The target is the plasmid stabilization system protein from Anaerovibrio.

Target sequence: MKYTVIVSPNAKEQLVTKAAELTIVQDEALGQKFIDAFISGKESLENMPERGARRLKYLPPMYRLIPFWLHLWLVYRVNKKEKVVYIDLVLDDRSDYGSLFDT

Starting antibody Fv, numbered sequentially along each chain: VH: QVQLQQWGAGLLKPSETLSLTCAVYGGDSDDYTWSWIRQPPGKGLEWIGEIDVNGNSLYNPSLKSRVTISVDTSKNQFSLKLSSVTAADTAVYYCARVGMMILGNRKVNWGQGTLVTVSS VL: DVVMTQSPLSLPVTPGEPASISCRSSQSLLGSSGKSNLDWYLQKPGQSPQLLIYLGSKRASGVPDRFSGSGSGTDFTLKISRVEAEDVGVYYCMQILQVPPTFGQGTKVEIK

The two are predicted to dock like this:
């Protein structure tokens, strides 16, 4: 059966902010395409969510990553027992991702 | 060793469409974006746009109305189309593959460049 | 667009001497992580550009430690502690914070 995918409030805020930025830089159509790419990425996690990379020692070990828009990644965790995926944040691969989890 | 090879017509007349293709050899296919950059003769570099494996693209606003970048993941190829060319579009065109810092060091691989001349 | 201004535009050097190239952006390049979104490239004669420095100060893989980047926000410097003959070419700074990414005009380094 498919996984239920839940988007955190923090991730929603990041997505809204990024869509607004793309709308300003380009146009509303690009902002909408970004949201569509996110929706496609979110829906793709309904199946085989454990395919996402766990490559980074700087992220908490439960997190997995998939790319969805250019240099942006969905950071998520899988509860296999409950069949739930939690998208907790959006990560820009151009940032020093280590500092997002340590200060 | 990752290698990018690019090809396409090098001589165009005004109003024609520039069309270039870039193929990636010897690298893994993971987690990269692809870019087109141009360099007019004797001048600096200008970013044209980028695309990911899912076909999501972003273009320089100055060129957006004339540019299309496409990807064919089955062939590890991506292409540039620039419509309605003028002499101002004469440049060396480069493709580049940009790696993810999340996976380690930032890696950028460039193609050999293709001179495109638009006759007056 | 973010304007990137390099100085000098021409830099004749003697092998073994240090070299310094300045890059200034019209807007701050600080990202949310506190790192500057600035890369340095070298284009050797007849070659494609190659990445030297990213995030203002990090050396790309395979780049000799004689190359160093410094600065933050709007003012950046690339230094070559001891220039070698293979270091000739045009050096570009590039900002990647805002779309479109933009390059400086280039600094031509050549042996005098």
């Amino acid at each position: 059966m498919k996984y239920t995918v839940i988007v955190s409030p923090n991730a929603k805020e990041q997505l809204v902010t990024k869509a607004a930025e793309l709308t300003i830089v380009q146009d509303e159509a690009l902002g909408q395409k970004f949201i569509d790419a996110f929706i496609s990425g979110k829906e793709s996690l309904e199946n085989m969510p454990e395919r996402g990379a766990r490559r980074l020692k700087y992220l908490p070990p439960m997190y997995r990553l998939i790319p969805f828009w250019l240099h942006l990644w969905l950071v998520y965790r899988v509860n296999k027992k409950e069949k739930v995926v939690y998208i907790d944040l959006v990560l820009d691969d151009r940032s020093d991702y280590g500092s997002l989890f340590d200060t | 060793q990752v290698q990018l090879q690019q090809w396409g017509a090098g001589l165009l007349k005004p109003s024609e469409t520039l069309s270039l293709t870039c193929a990636v050899y010897g690298g893994d296919s993971d987690d990269y974006t692809w870019s087109w950059i141009r360099q007019p003769p004797g001048k600096g570099l200008e970013w044209i746009g980028e695309i990911d494996v899912n076909g999501n693209s972003l273009y320089n606003p100055s060129l957006k109305s004339r540019v299309t970048i496409s990807v064919d993941t089955s062939k590890n190829q991506f292409s540039l189309k620039l419509s309605s060319v003028t002499a101002a579009d004469t440049a060396v065109y480069y493709c580049a593959r940009v790696g993810m810092m999340i996976l380690g060091n930032r890696k950028v691989n460039w193609g050999q460049g293709t001179l495109v001349t638009v006759s007056s | 667009d973010v304007v990137m201004t390099q100085s000098p535009l021409s830099l004749p050097v003697t092998p073994g001497e240090p070299a310094s190239i300045s890059c200034r952006s019209s807007q701050s390049l600080l990202g949310s992580s506190g790192k500057s979104n600035l890369d340095w490239y070298l284009q050797k004669p007849g070659q494609s550009p190659q990445l030297l420095i990213y995030l203002g100060s990090k050396r790309a893989s395979g780049v000799p430690d004689r190359f160093s980047g410094s600065g933050s926000g709007t003012d950046f410097t690339l230094k070559i502690s001891r220039v070698e003959a293979e270091d000739v070419g045009v050096y570009y700074c590039m900002q990647i914070l805002q779309v479109p990414p933009t390059f400086g005009q280039g600094t031509k380094v050549e042996i005098k």

All structures and binding outcomes here are predictions from modeled interfaces, not measurements.

## Trial 1: VH 52 and 58

Judged against the template (the best design so far, initially the starting one), VH aspartate 52 to tyrosine with VH leucine 58 to valine greatly diminishes predicted binding. In CDR-H2, Asp52 rests against target Leu70 and hydrogen-bonds to its backbone, while Leu58 contacts target Gln26 and Leu70. The variant cannot be placed reliably on the target, so its contacts are unknown and neither replacement can be singled out.

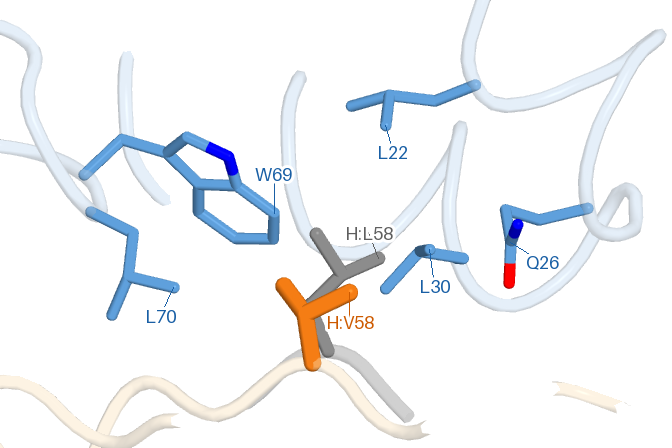
VH leucine 58 to valine near target Gln26, Trp69 and Leu70, with the old side chain gray, the new one orange and target residues blue. Dashes in these pictures mark polar contacts in a single prediction; a bond that most other predictions lack is treated as absent in the text.

## Trial 2: VH 50 and 102

VH glutamate 50 to valine with VH isoleucine 102 to leucine likely leaves affinity unchanged. Val50 keeps the contact with target Leu70 but forfeits the salt bridge to target Arg94. In CDR-H3, Leu102 stays among target Leu56, Trp73, Asp93 and Tyr97, losing Leu91 but adding a backbone hydrogen bond to Tyr97. The salt bridge may be dispensable, or its loss offset. The template stands.

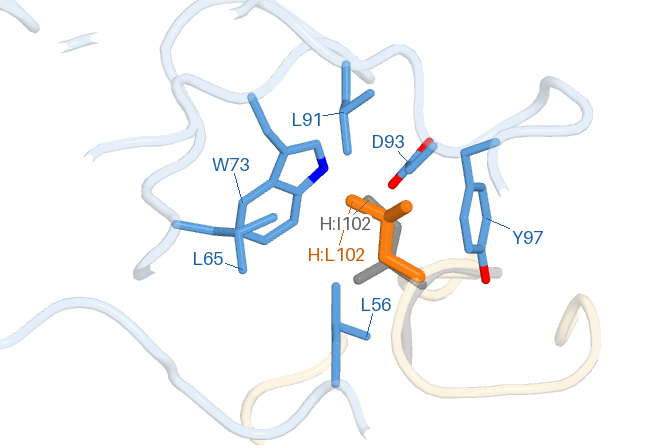
VH isoleucine 102 to leucine among target Leu56, Trp73, Leu91 and Tyr97.

## Trial 3: VH 56

With VH asparagine 56 to phenylalanine, predicted binding deteriorates sharply. Asn56 hydrogen-bonds to the backbone of target Phe68 and lies against Trp69. The variant has no dependable docking, plausibly because a phenyl ring adds bulk and cannot make that bond. Asn56 stays.

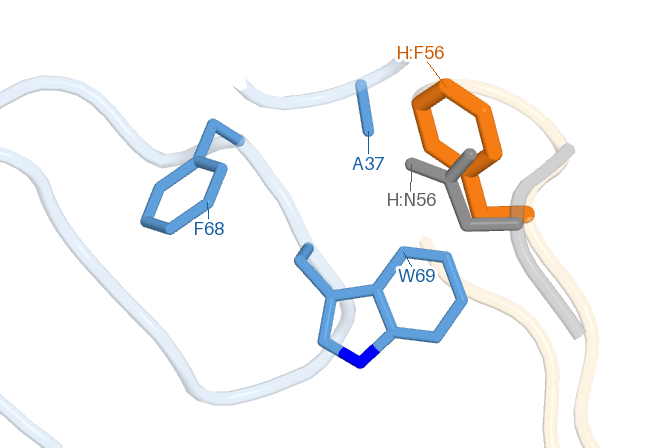
VH asparagine 56 to phenylalanine beside target Phe68 and Trp69.

## Trial 4: VH 52

Relative to the template, VH aspartate 52 to tyrosine alone confers much weaker predicted binding. Again no reliable complex emerges, so this replacement suffices for a loss like that in trial 1. Tyrosine probably cannot fit where the short aspartate meets the target Leu70 backbone, and it is dropped.

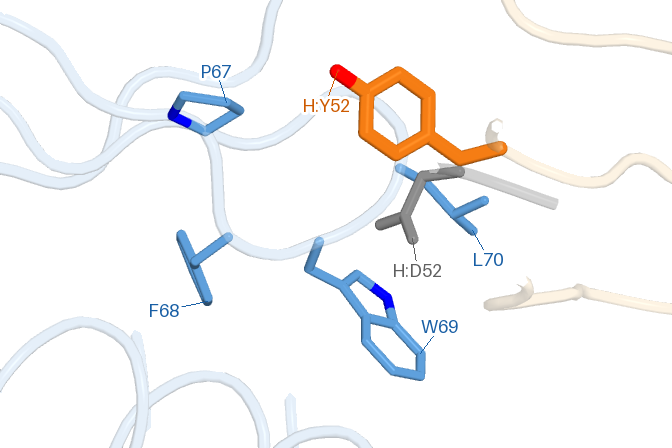
VH aspartate 52 to tyrosine near target Trp69 and Leu70.

## Trial 5: VH 101

For VH methionine 101 to aspartate, affinity is expected to stay about level. Met101 lies along target Asp93, Arg94 and Ser95, with a backbone hydrogen bond to Asp93, whereas Asp101 makes no lasting contact. VH Thr33 shifts its hydrogen bond from target His71 to the Leu70 backbone. The methionine seems to contribute little, though the template keeps it.

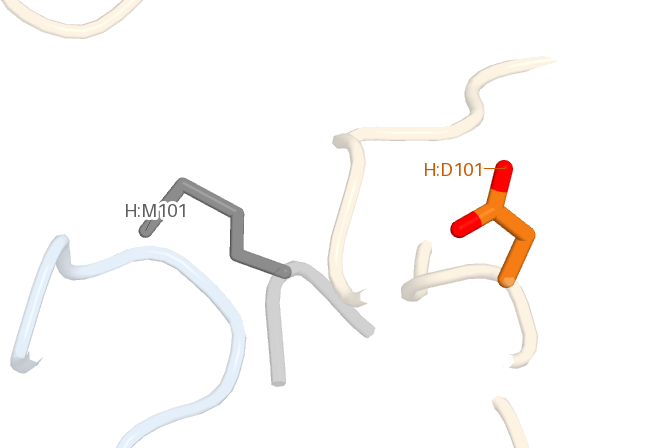
VH methionine 101 to aspartate, with the old binder laid onto the new pose and no target residue close enough to draw.

## Trial 6: VH 52

After VH aspartate 52 to glutamate, modeled binding falls steeply. The variant's placement is uncertain even though the charge is preserved. One extra methylene may be enough to spoil the hydrogen bond to the target Leu70 backbone. Asp52 remains.

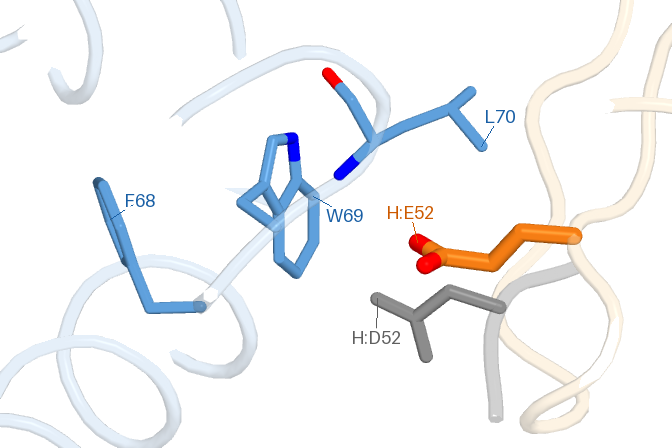
VH aspartate 52 to glutamate near target Phe68, Trp69 and Leu70.

## Trial 7: VH 100

Compared with the template, VH methionine 100 to serine confers improved predicted binding. Met100 leans on target Trp73, whereas Ser100 sits against target Asp93, and VH Met101 now pairs backbone to backbone with that residue. A small polar side chain may let CDR-H3 settle onto this loop, outweighing the lost salt bridge from VH Asp30 to target Arg55 and hydrogen bond from VH Thr33 to target His71. This design becomes the template.

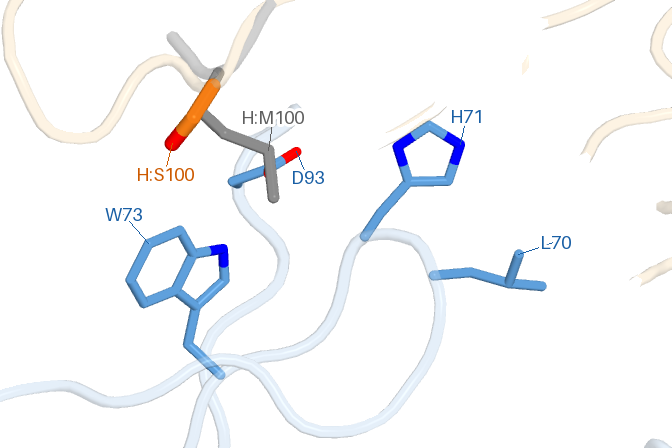
VH methionine 100 to serine near target Trp73 and Asp93.

## Trial 8: VH 52

VH aspartate 52 to tryptophan signals a large predicted loss of affinity. Like tyrosine and glutamate, tryptophan leaves the binding mode unresolved. All are larger than aspartate, suggesting tight space beside the target Leu70 backbone. The template is unchanged.

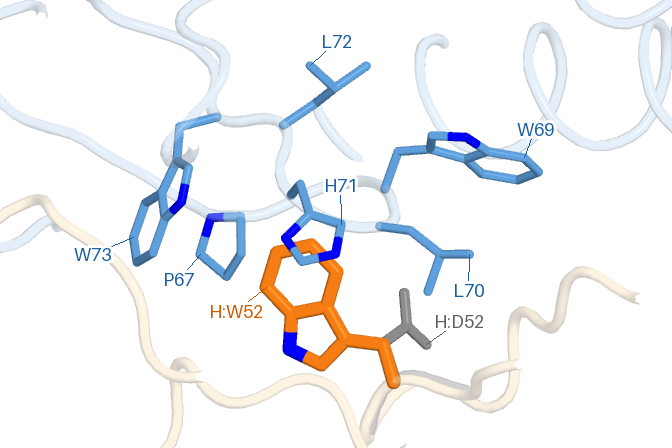
VH aspartate 52 to tryptophan near target Trp69, Leu70 and His71.

## Trial 9: VH 54

With VH asparagine 54 to arginine, predicted binding improves. Asn54 has no persistent contact, but Arg54 extends along target Pro67 and Phe68 and hydrogen-bonds to the Phe68 backbone. VH Asp31 also meets Pro67, while VH Thr33 leaves target Leu70. Arginine's reach and hydrogen-bond donors appear to suit this strand, and it joins the template.

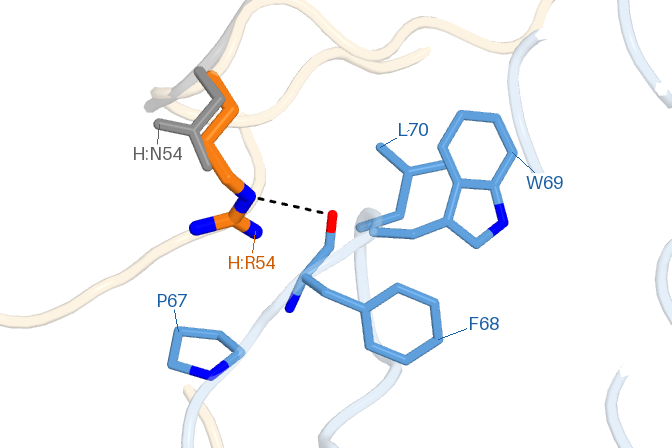
VH asparagine 54 to arginine beside target Pro67 and Phe68.

## Trial 10: VH 54

Against the new template, VH arginine 54 to glycine diminishes predicted binding. The contacts with target Pro67 and Phe68 vanish, and VH Asp31 leaves Pro67 as VH Thr33 returns to target Leu70. This reversal suggests that the benefit comes from arginine itself rather than from removing asparagine. Arg54 is retained.

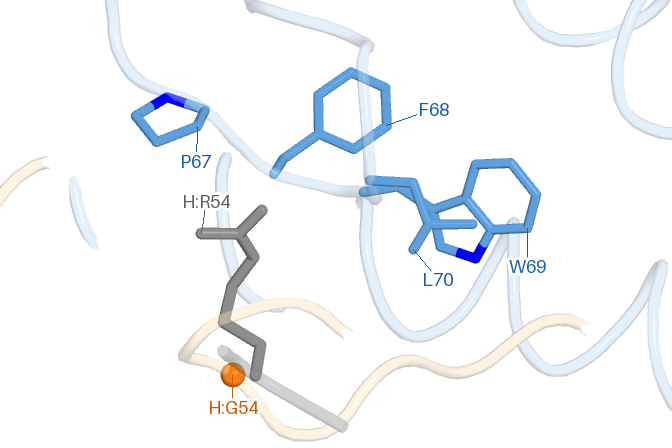
VH arginine 54 to glycine beside target Pro67 and Phe68.

## Trial 11: VH 103 and VL 37

VH leucine 103 to phenylalanine with VL asparagine 37 to arginine has little expected effect on affinity. Leu103 only grazes target Arg55, while Phe103 contacts target Ala53, Arg55, Leu56 and Trp73. Asn37 merely brushes target Arg94, while Arg37 forms a salt bridge with target Asp92 and a hydrogen bond to Ser95. Arg37 also approaches the like-charged Arg94, which may offset these gains. Neither replacement is kept.

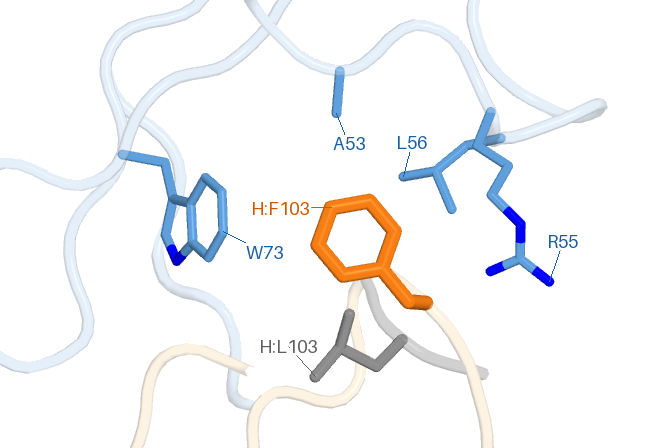
VH leucine 103 to phenylalanine among target Ala53, Arg55, Leu56 and Trp73.

## Trial 12: VH 101 and VL 37

Under VH methionine 101 to serine with VL asparagine 37 to arginine, predicted binding holds steady. Ser101 hydrogen-bonds to the target Asp93 backbone but loses methionine's packing against Asp93 and Arg94. Arg37 again pairs with target Asp92, this time without the close approach to Arg94, so repulsion alone is unlikely to explain both level results. The template stands.

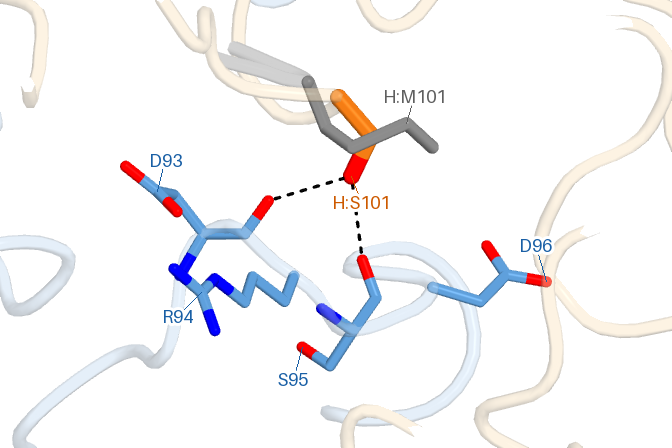
VH methionine 101 to serine near target Asp93, Arg94 and Ser95.

## Trial 13: VH 57 and VL 31

Judged against the template, VH serine 57 to threonine with VL glycine 31 to aspartate strengthens predicted binding. VH 57 remains peripheral, skimming target Leu30 and now Leu70 instead of Trp69. In CDR-L1, Asp31 hydrogen-bonds to target Ser95, where glycine had no steady contact. VL Ser33 gains a hydrogen bond to Ser95 and contact with target Tyr97, and VH Met101 reaches target Asp96. A firmer polar hold on this loop is a plausible cause, but neither replacement is tested alone. Both enter the template.

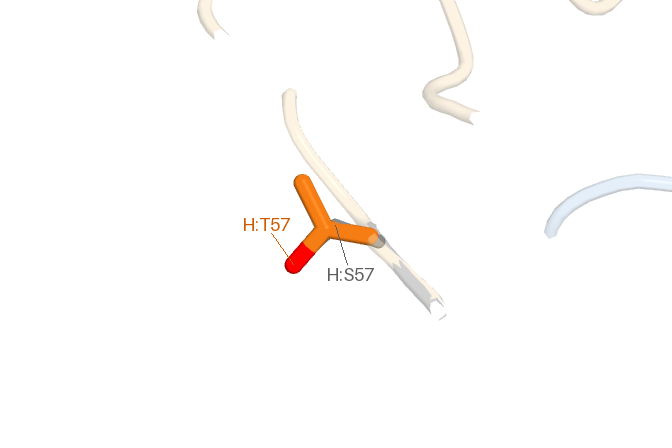
VH serine 57 to threonine, with no target residue close enough to draw.

## Trial 14: VL 33 and 96

VL serine 33 to asparagine with VL isoleucine 96 to aspartate is predicted to leave affinity much the same. Asn33 reproduces serine's hydrogen bonds to target Ser95 and the Asp96 backbone, and its contacts with target Tyr97 and Leu100. VL Asp96 keeps isoleucine's contact with target Arg94 and adds a salt bridge and backbone hydrogen bond to it. The contacts do not explain the lack of gain, and neither replacement is adopted.

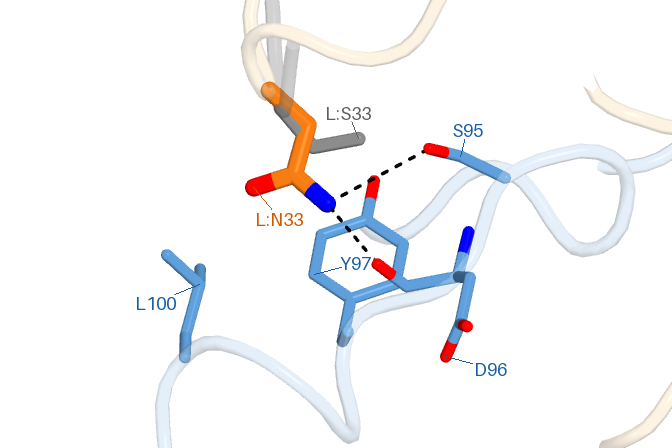
VL serine 33 to asparagine near target Ser95, Asp96, Tyr97 and Leu100.

## Trial 15: VH 54 and 57

With VH arginine 54 to asparagine and VH threonine 57 to histidine, predicted binding deteriorates greatly. Asn54 gives up target Pro67 and Phe68, while His57 makes only glancing contact with target Leu30, Lys33 and Leu70. VH Asp31 loses target Pro67 and VH Met101 loses target Asp96, although VH Arg106 gains a hydrogen bond to the target Arg94 backbone. Trials 9 and 10 implicate the missing arginine, but histidine's share is unknown. The template is kept.

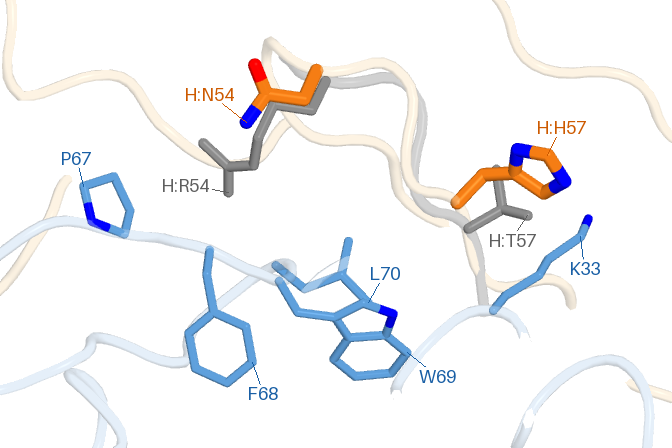
VH arginine 54 to asparagine and VH threonine 57 to histidine near target Lys33, Pro67, Phe68 and Leu70.

## Final design

The best design, from trial 13, carries VH Arg54, Thr57 and Ser100 and VL Asp31. It has a confidently modeled interface and is predicted to bind far better than the starting design.

Final sequence: VH: QVQLQQWGAGLLKPSETLSLTCAVYGGDSDDYTWSWIRQPPGKGLEWIGEIDVRGNTLYNPSLKSRVTISVDTSKNQFSLKLSSVTAADTAVYYCARVGSMILGNRKVNWGQGTLVTVSS VL: DVVMTQSPLSLPVTPGEPASISCRSSQSLLDSSGKSNLDWYLQKPGQSPQLLIYLGSKRASGVPDRFSGSGSGTDFTLKISRVEAEDVGVYYCMQILQVPPTFGQGTKVEIK

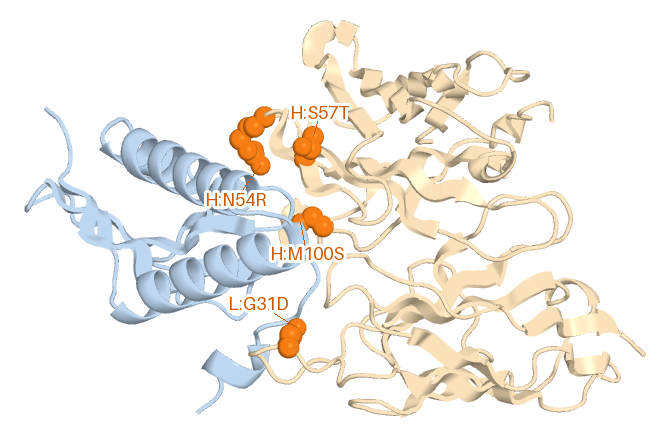
The final complex, with the target pale blue, the binder pale orange and side chains that differ from the start as orange spheres.

## What the target favors

Along target Pro67 to Leu70, the predictions favor precise hydrogen bonds from CDR-H2 to the backbone: a short aspartate at VH 52, asparagine at VH 56 and a long arginine at VH 54. They disfavor larger residues at VH 52, even glutamate, as well as phenylalanine at VH 56 and glycine or asparagine at VH 54.

Along target Asp93 to Tyr97, they favor small polar partners: serine at VH 100, which hydrogen-bonds to Asp93 in the final model, and probably aspartate at VL 31, assessed only alongside VH Thr57. A branched hydrophobic residue at VH 102 appears to suit the patch around target Leu56, Trp73 and Leu91. VH 101 seems tolerant, and variants adding salt bridges to target Asp92 or Arg94 bring no predicted gain.